Antibody Fv designs against ribosomal protein L7AE

The target is LSU ribosomal protein L7AE from unclassified Oscillospiraceae, possibly one domain of it: MTEEDKILRFIGLAMRAGKVVSGFDATVSAMRAGQCRLLILSKDISANTLNKLMDRAAECDDDQLAAYSFATARQLGDAIGRTDRAVLAITDEGFASKLAQMIEEIDDTKEIC

The starting Fv, with each chain numbered sequentially: VH: EVQLQQSGAELVKPGASVKLSCTASGFRIIHNSMHWVKQRPEKGLEWIGRIQAFFGLIKYDPKFQDKATITADTSSNTAYLQLSSLTSEDTAVYYCAGFHVIALQYWGQGTTLTVSS VL: DIQMTQSPASLSASVGETVTITCRASGNIDNRLAWYQQKQGKSPQLLVYNANNLADGVPSRFSGSGSGTQYSLKINSLQPEDFGSYYCQHNYNSPATFGGGTKLEIK

Computed backbone of the complex, before any changes:
Amino acid sequence: MTEEDKILRFIGLAMRAGKVVSGFDATVSAMRAGQCRLLILSKDISANTLNKLMDRAAECDDDQLAAYSFATARQLGDAIGRTDRAVLAITDEGFASKLAQMIEEIDDTKEIC
Amino acid sequence: EVQLQQSGAELVKPGASVKLSCTASGFRIIHNSMHWVKQRPEKGLEWIGRIQAFFGLIKYDPKFQDKATITADTSSNTAYLQLSSLTSEDTAVYYCAGFHVIALQYWGQGTTLTVSS
Amino acid sequence: DIQMTQSPASLSASVGETVTITCRASGNIDNRLAWYQQKQGKSPQLLVYNANNLADGVPSRFSGSGSGTQYSLKINSLQPEDFGSYYCQHNYNSPATFGGGTKLEIK
Repeated sequence: MTEEDKILRFIGLAMRAGKVVSGFDATVSAMRAGQCRLLILSKDISANTLNKLMDRAAECDDDQLAAYSFATARQLGDAIGRTDRAVLAITDEGFASKLAQMIEEIDDTKEIC
Repeated sequence: EVQLQQSGAELVKPGASVKLSCTASGFRIIHNSMHWVKQRPEKGLEWIGRIQAFFGLIKYDPKFQDKATITADTSSNTAYLQLSSLTSEDTAVYYCAGFHVIALQYWGQGTTLTVSS
Repeated sequence: DIQMTQSPASLSASVGETVTITCRASGNIDNRLAWYQQKQGKSPQLLVYNANNLADGVPSRFSGSGSGTQYSLKINSLQPEDFGSYYCQHNYNSPATFGGGTKLEIK
């Protein structure tokens, strides 16, 4: 099992615990409500979707807003039992902290060159 | 292991400007906000502001709005704090700190700025 | 803007004693409160986040509590390494202000 697979399985656990919202509109709603602790964006997110998300994030005053690029939209959708998902919001600080740590560990490994 | 390495001590004259740097390793500043904190001798911590580089979002405490400029260079993984029109009130230790999801988890070693004629 | 009022400003205690430091927010911060320890000549270090969660590696003699606008840090059975300064900070919104600090000194 790859490290990416472990992260995807943990996202699935967070979803079953009711701590994940998915999709652009639901994510923006979570951000506006102050419920978003971590954004996970697929590496294949479109520029248009990313730019619209960045515009919405500029409307928020939340020091806890962190964002990571990880996986493909297909992988993220599969992890939470949905169709392709370019954007996930983690709404629980425990899940968010652990996921951020796990993704950072992969990023450090891949930064060798 | 995460490290935030700050630039060295500065001795400057009133009226000058200074640019302090904070280079992260083991922590990518594009993902999280980088904060700057002032501590005058024998005083507490004062929040200056932060930058969230992924979204290009910068916020300041109003009392530093005309004093401080926070920028980042994500390619060098470095945040900057520029202080303008220096006075003796700016003599302090300046910390950078990385907000990692929950709180300011990572702190630089601090940069001592002395403003003296 | 939310202001943090921290008390006491200084505190003398002996090794083995239990102390409590308090922090009051001028508005609701939804438990988004952190506590930091700063030893003389060193950078601050995170002790507690979200009011009541210990950061990794922090001894269990530290505990945080509170909700709404009232928060506390309790240190049971003080050790020599616990002396220094303590700060609360909210991270509910900007500016993410600090309390005025508490200097904990050996008696």

All structures and binding effects here are predicted by computation, not measured in a lab.

The first design changes heavy F to S at position 55, K to R at 59 and H to Y at 100. The calculation strongly disfavors it, so the start remains the reference. Heavy F55, in CDR-H2, lies against target L39, M54, A57, L65 and A67, and heavy H100 hydrogen bonds to target E104. The variant has no reliable pose, but serine plausibly leaves that greasy patch uncovered.

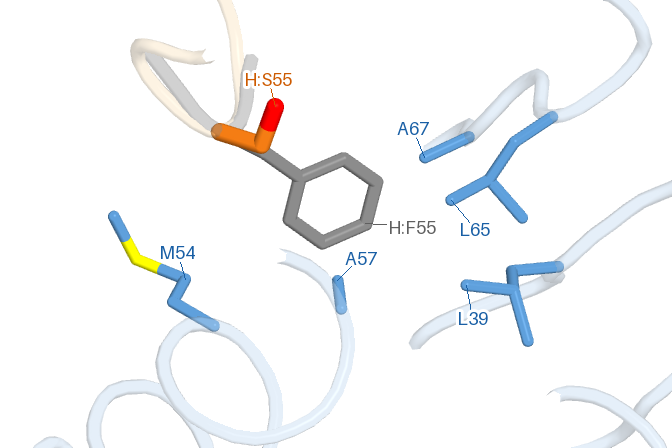
Heavy F to S at position 55, overlaid on the reference pose by target L39, M54 and A67, with the old side chain gray, the new one orange and target residues blue. Only one of the repeated predictions is pictured each time, with dashes for its possible hydrogen bonds; a bond that most other predictions lack is treated as absent in the text.

Next come heavy H to S at position 31, F to L at 55 and I to P at 102. This design is more likely to bind, by the model, and becomes the reference. Heavy S31, in CDR-H1, keeps histidine's hydrogen bonds to the backbone of target strand residue A67, though not the one to D107. Heavy L55 still covers target L39, L65 and A67. In CDR-H3, where isoleucine only grazed the target, P102 rests on E93 and bonds to Q64 through its backbone. Heavy R28 also shifts from target E111 to I103 and E104, while heavy H100 leaves E104. No single edit can take the credit.

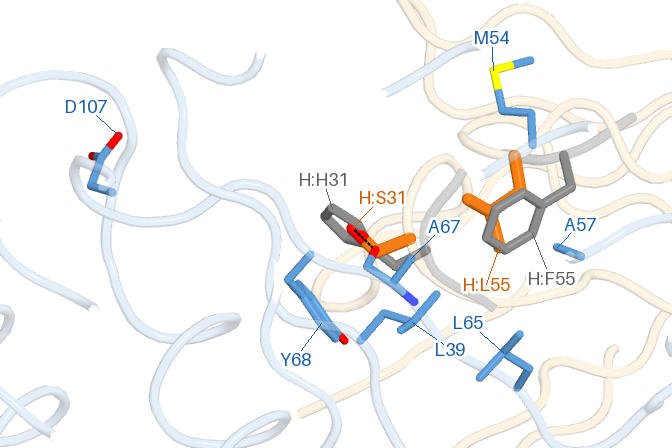
Heavy F to L at position 55 and H to S at 31, with target L39, L65, A67, Y68 and D107.

Heavy V to I at position 101 is paired with light R to D at 32. Binding becomes much less likely, by the model, and no dependable pose emerges. Light R32, in CDR-L1, sits near target R37 but makes a salt bridge to D62 and a hydrogen bond to Q64. Aspartate could be repelled by D62, although the extra carbon at heavy 101, against target E93 and S97, is not tested separately.

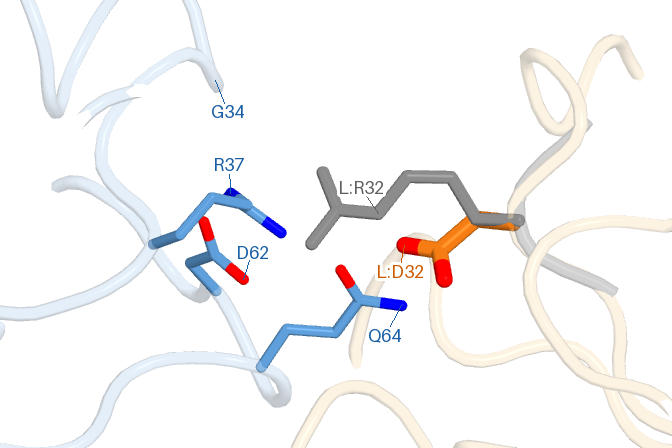
Light R to D at position 32, overlaid on the reference pose near target R37, D62 and Q64.

The next design takes heavy F to W at position 54 and F to R at 99, plus light R to Q at 32 and N to R at 93. It is heavily disfavored by the calculation, with an uncertain pose. Heavy F54 fits against target L41, A67, Y68 and S69, where tryptophan may be too large. The edits also remove the heavy F99 ring from target Q64 and the light-chain charge that pairs with target D62.

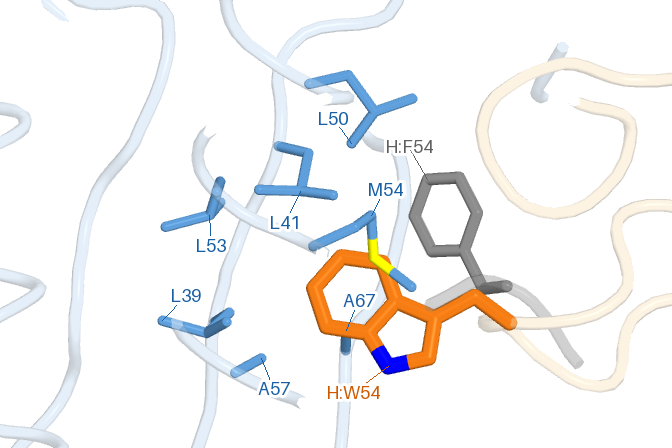
Heavy F to W at position 54, among target L39, L41, L50, M54 and A67.

With heavy F to R at position 54 and light S to N at 94, the model finds binding far less likely. It cannot place the Fv with confidence. Arginine would bring a charge to a largely nonpolar site, and asparagine may upset the hydrogen bonds from light S94, in CDR-L3, to target loop residues D61 and D63.

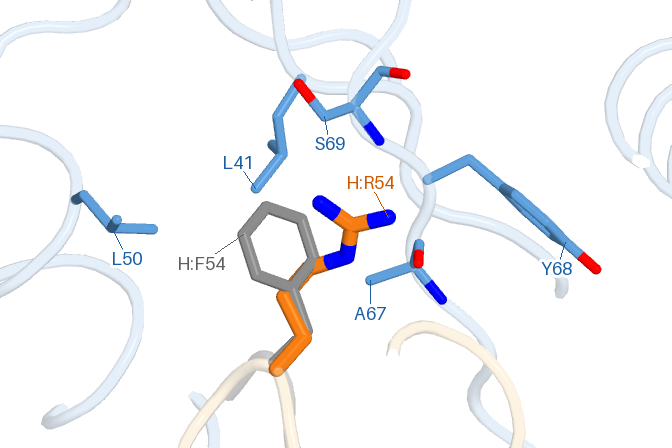
Heavy F to R at position 54, overlaid on the reference pose beside target L41, A67 and Y68.

Heavy L to F at position 55 comes with light R to K at 32. The calculation favors the pair, and this is the new reference. The restored ring reaches target helix residues M54 and A57 again, suggesting that it fills the patch better than leucine. Light K32 gives up target D62 and Q64 for a salt bridge to E93. Heavy R50 gains a salt bridge to target D61 and light N91 a backbone bond to Q64, while heavy P102 loses its Q64 bond. Either edit could be responsible.

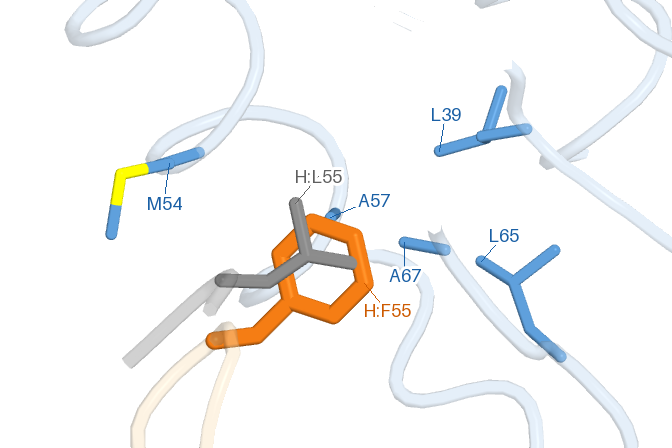
Heavy L to F at position 55, with target L39, M54, A57, L65 and A67.

Then come heavy S to T at position 31 and light N to I at 91, which the calculation disfavors by a wide margin. Heavy T31 keeps the backbone pairing with target A67 but loses serine's additional bond there. Light I91 leans on target Q64 without a hydrogen bond, and the salt bridge from heavy R50 to target D61 goes. These branched side chains may disturb closely fitted polar contacts.

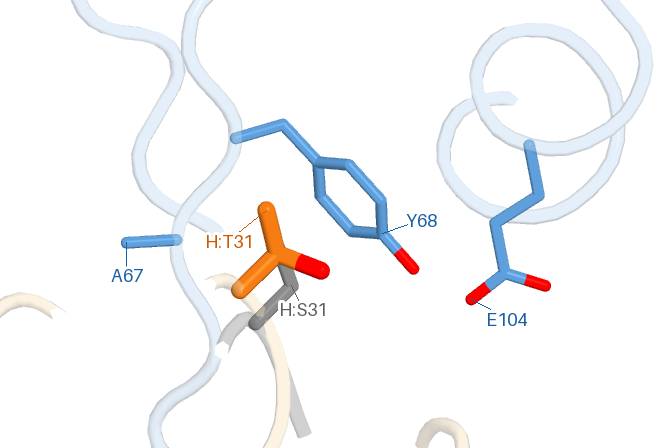
Heavy S to T at position 31, near target A67, Y68 and E104.

Another design changes heavy R to V at position 28, N to W at 32, F to L at 99 and H to N at 100. By the model it is much less likely to bind, and its pose is unresolved. In the reference, heavy R28 forms a salt bridge with target E104, and heavy N32 hydrogen bonds to Y68 and E104. Neither valine nor tryptophan is likely to reproduce that network, though the CDR-H3 edits may contribute too.

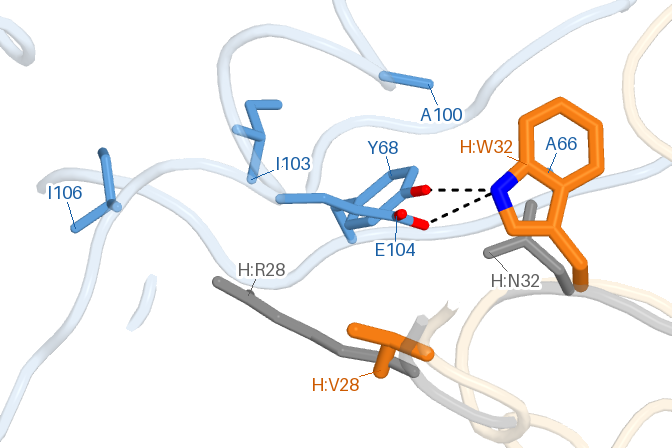
Heavy R to V at position 28 and N to W at 32, with target Y68, I103 and E104.

Heavy F to Q at position 55 and V to S at 101, with light N to L at 91, are strongly disfavored by the calculation. No trustworthy pose results. Both heavy edits put polar groups where nonpolar ones sit, on the target L39 patch and against target A96 and S97, which probably weakens packing.

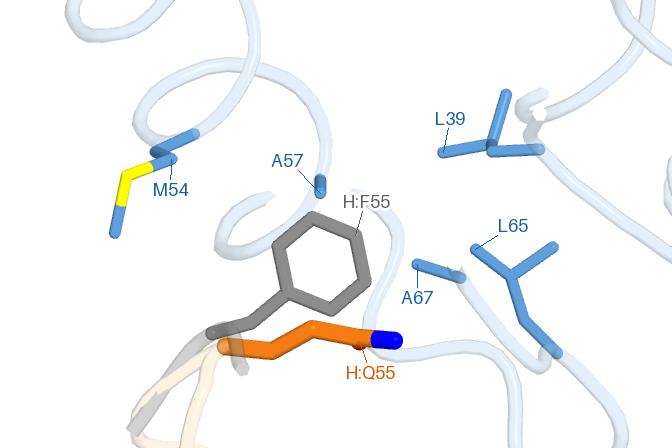
Heavy F to Q at position 55, overlaid on the reference pose by target L39, M54 and A67.

The following design has heavy G to K at position 26, S to I at 31 and H to L at 100, plus light S to K at 94. The model makes it far less likely to bind and gives no firm pose. Isoleucine lacks serine's hydroxyl next to target A67, and lysine, despite its complementary charge, may not fit where light S94 bonds to target D63. The cause cannot be isolated.

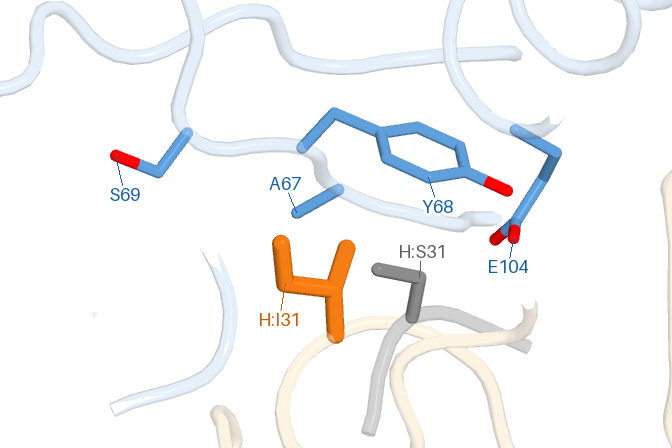
Heavy S to I at position 31, near target A67, Y68 and S69.

Changing heavy F to L at position 54 and P to N at 102 is sharply disfavored by the calculation. Phenylalanine sits firmly on target L41, L50 and A67, whereas leucine only brushes that site. Heavy N102 similarly loosens from target E93, and heavy H100 lets go of S97. Being hydrophobic may not be enough at heavy 54.

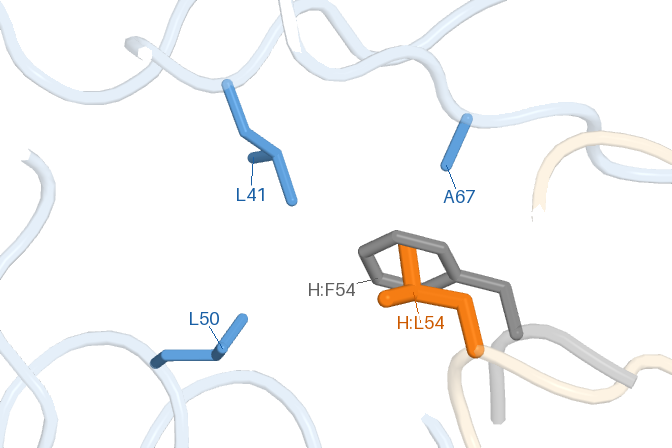
Heavy F to L at position 54, with target L41, L50 and A67.

Heavy V to L at position 101 is combined with light K to N at 32 and S to E at 94. Binding is much less likely, by the model. Heavy L101 adds contact with target R37 but loses the backbone bond to S97, and light N32 has no salt bridge to target E93. Light E94 trades the hydrogen bonds to target D63 for a negative charge beside D61 and D63, a likely source of repulsion.

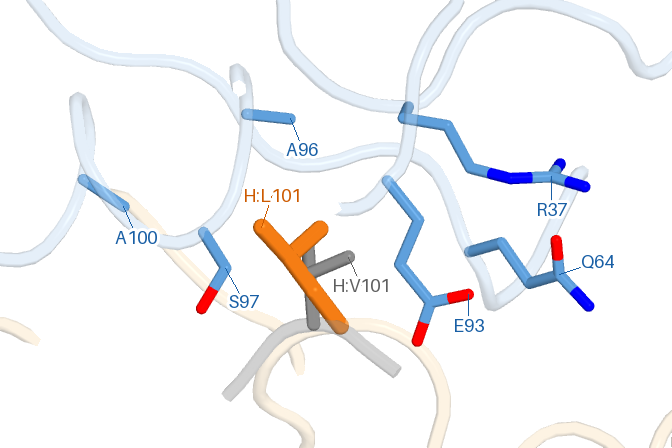
Heavy V to L at position 101, with target R37, A96 and S97.

Next are heavy S to R at position 31 and R to N at 50, with light N to D at 93. The calculation weighs heavily against them and settles on no pose. Heavy N50 cannot make arginine's salt bridges to target D61 and D63, and light D93 adds acid near that same loop. Heavy R31 may also crowd the target strand.

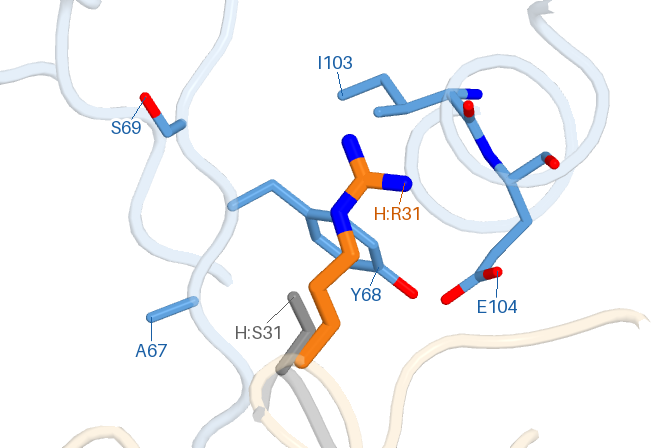
Heavy S to R at position 31, overlaid on the reference pose near target A67, Y68 and E104.

A design with heavy R to N at position 28, Q to R at 52 and H to F at 100 is strongly disfavored by the calculation. Heavy N28 retains only a backbone bond to target E104. Heavy F100 stays on target A100 and Q101 but drops histidine's bonds to S97. Heavy R52 keeps glutamine's bond to the target L65 backbone and adds a salt bridge to D61, so a new ion pair does not guarantee a predicted gain.

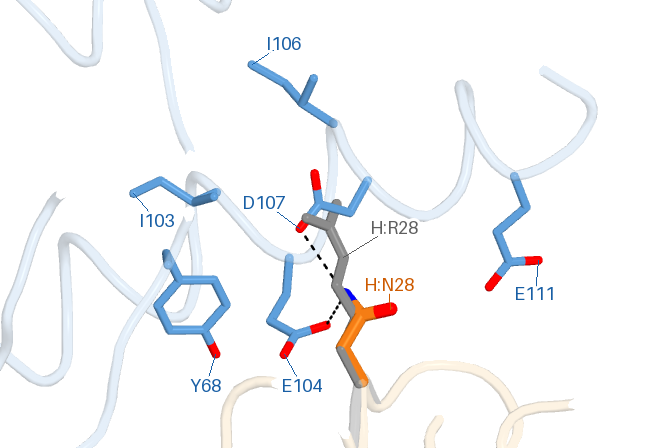
Heavy R to N at position 28, with target I103, E104 and I106.

Heavy H to F at position 100, V to I at 101 and Q to K at 105 come with light A to L at 96. This design is favored by the calculation and takes over as the reference. Heavy I101 extends valine's contact with target A96 and S97 to L38, A66 and E93. Light L96 reaches target D63, where alanine had no steady contact, and heavy K105 stays off the target. Heavy R28 gains a salt bridge to target D108, while light K32 loses its bridge to E93. Broader packing may explain the gain. Heavy F100, again on target A100 and Q101, and heavy I101 each appeared in a disfavored design, so the accompanying edits matter.

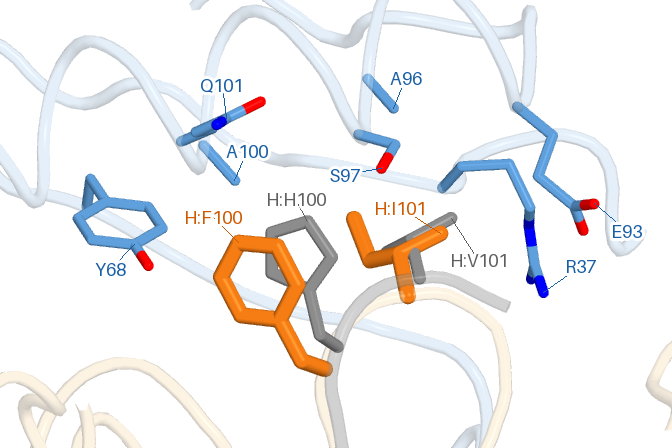
Heavy V to I at position 101 and H to F at 100, with target E93, A96, S97, A100 and Q101.

Heavy R to Y at position 50, K to P at 59 and I to W at 101 are joined by light N to K at 50. The result is far less likely to bind, by the model. Heavy Y50 rests on target Q64 without the bridges to D61 and D63, and heavy P59 leaves D61. Heavy W101 touches target R37 and E93 but abandons L38, A66, A96 and S97, perhaps because it is too bulky. Light K50 turns a hydrogen bond to target E93 into a salt bridge, which apparently does not compensate.

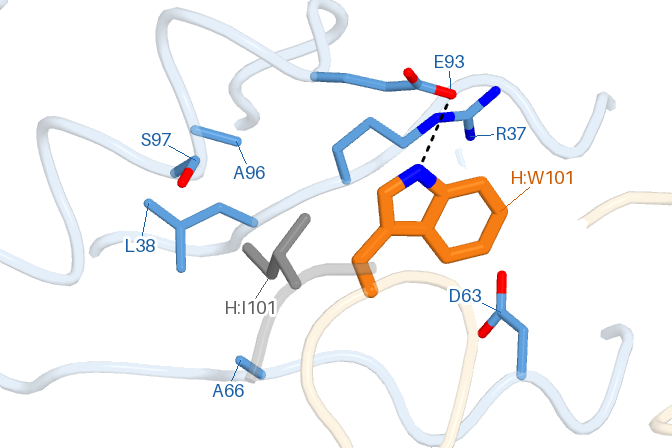
Heavy I to W at position 101, with target R37, L38, E93 and A96.

The best design overall carries heavy S31, F100, I101, P102 and K105 with light K32 and L96, and the model finds it far more likely to bind than the start: VH: EVQLQQSGAELVKPGASVKLSCTASGFRIISNSMHWVKQRPEKGLEWIGRIQAFFGLIKYDPKFQDKATITADTSSNTAYLQLSSLTSEDTAVYYCAGFFIPALKYWGQGTTLTVSS VL: DIQMTQSPASLSASVGETVTITCRASGNIDNKLAWYQQKQGKSPQLLVYNANNLADGVPSRFSGSGSGTQYSLKINSLQPEDFGSYYCQHNYNSPLTFGGGTKLEIK

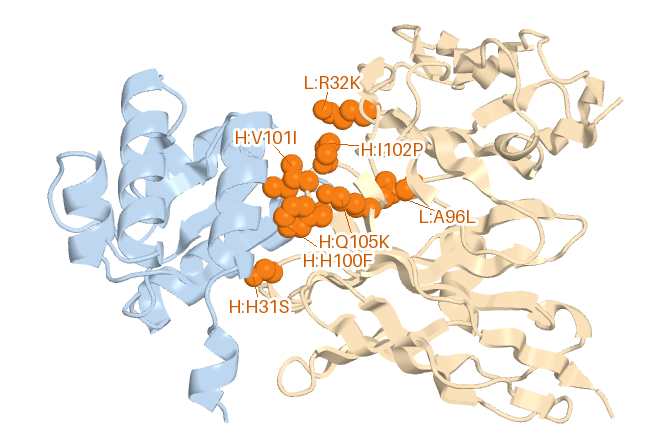
The whole final complex, with the target pale blue, the binder pale orange and side chains that differ from the start as orange spheres.

The predictions favor phenylalanines at heavy 54 and 55 over the hydrophobic surface around target L39, L41, M54 and A67, with leucine tolerated at 55. They favor a small serine at heavy 31 against the target A67 backbone, and a compact branched residue at heavy 101 by target A96 and S97. The target's acidic areas suit arginines at heavy 28, facing E104 and D108, and at heavy 50, facing D61 and D63. Hydrogen bonds from heavy N32 and light N91 and S94 complete the fit, and every favored design keeps a positive residue at light 32.

Since the edits all came in groups, these preferences are inferences. The predictions argue against polar residues at heavy 54 or 55, larger ones at heavy 31, tryptophan at heavy 54 or 101, removing either arginine, and adding negative charge near the target's D61 to D63 loop.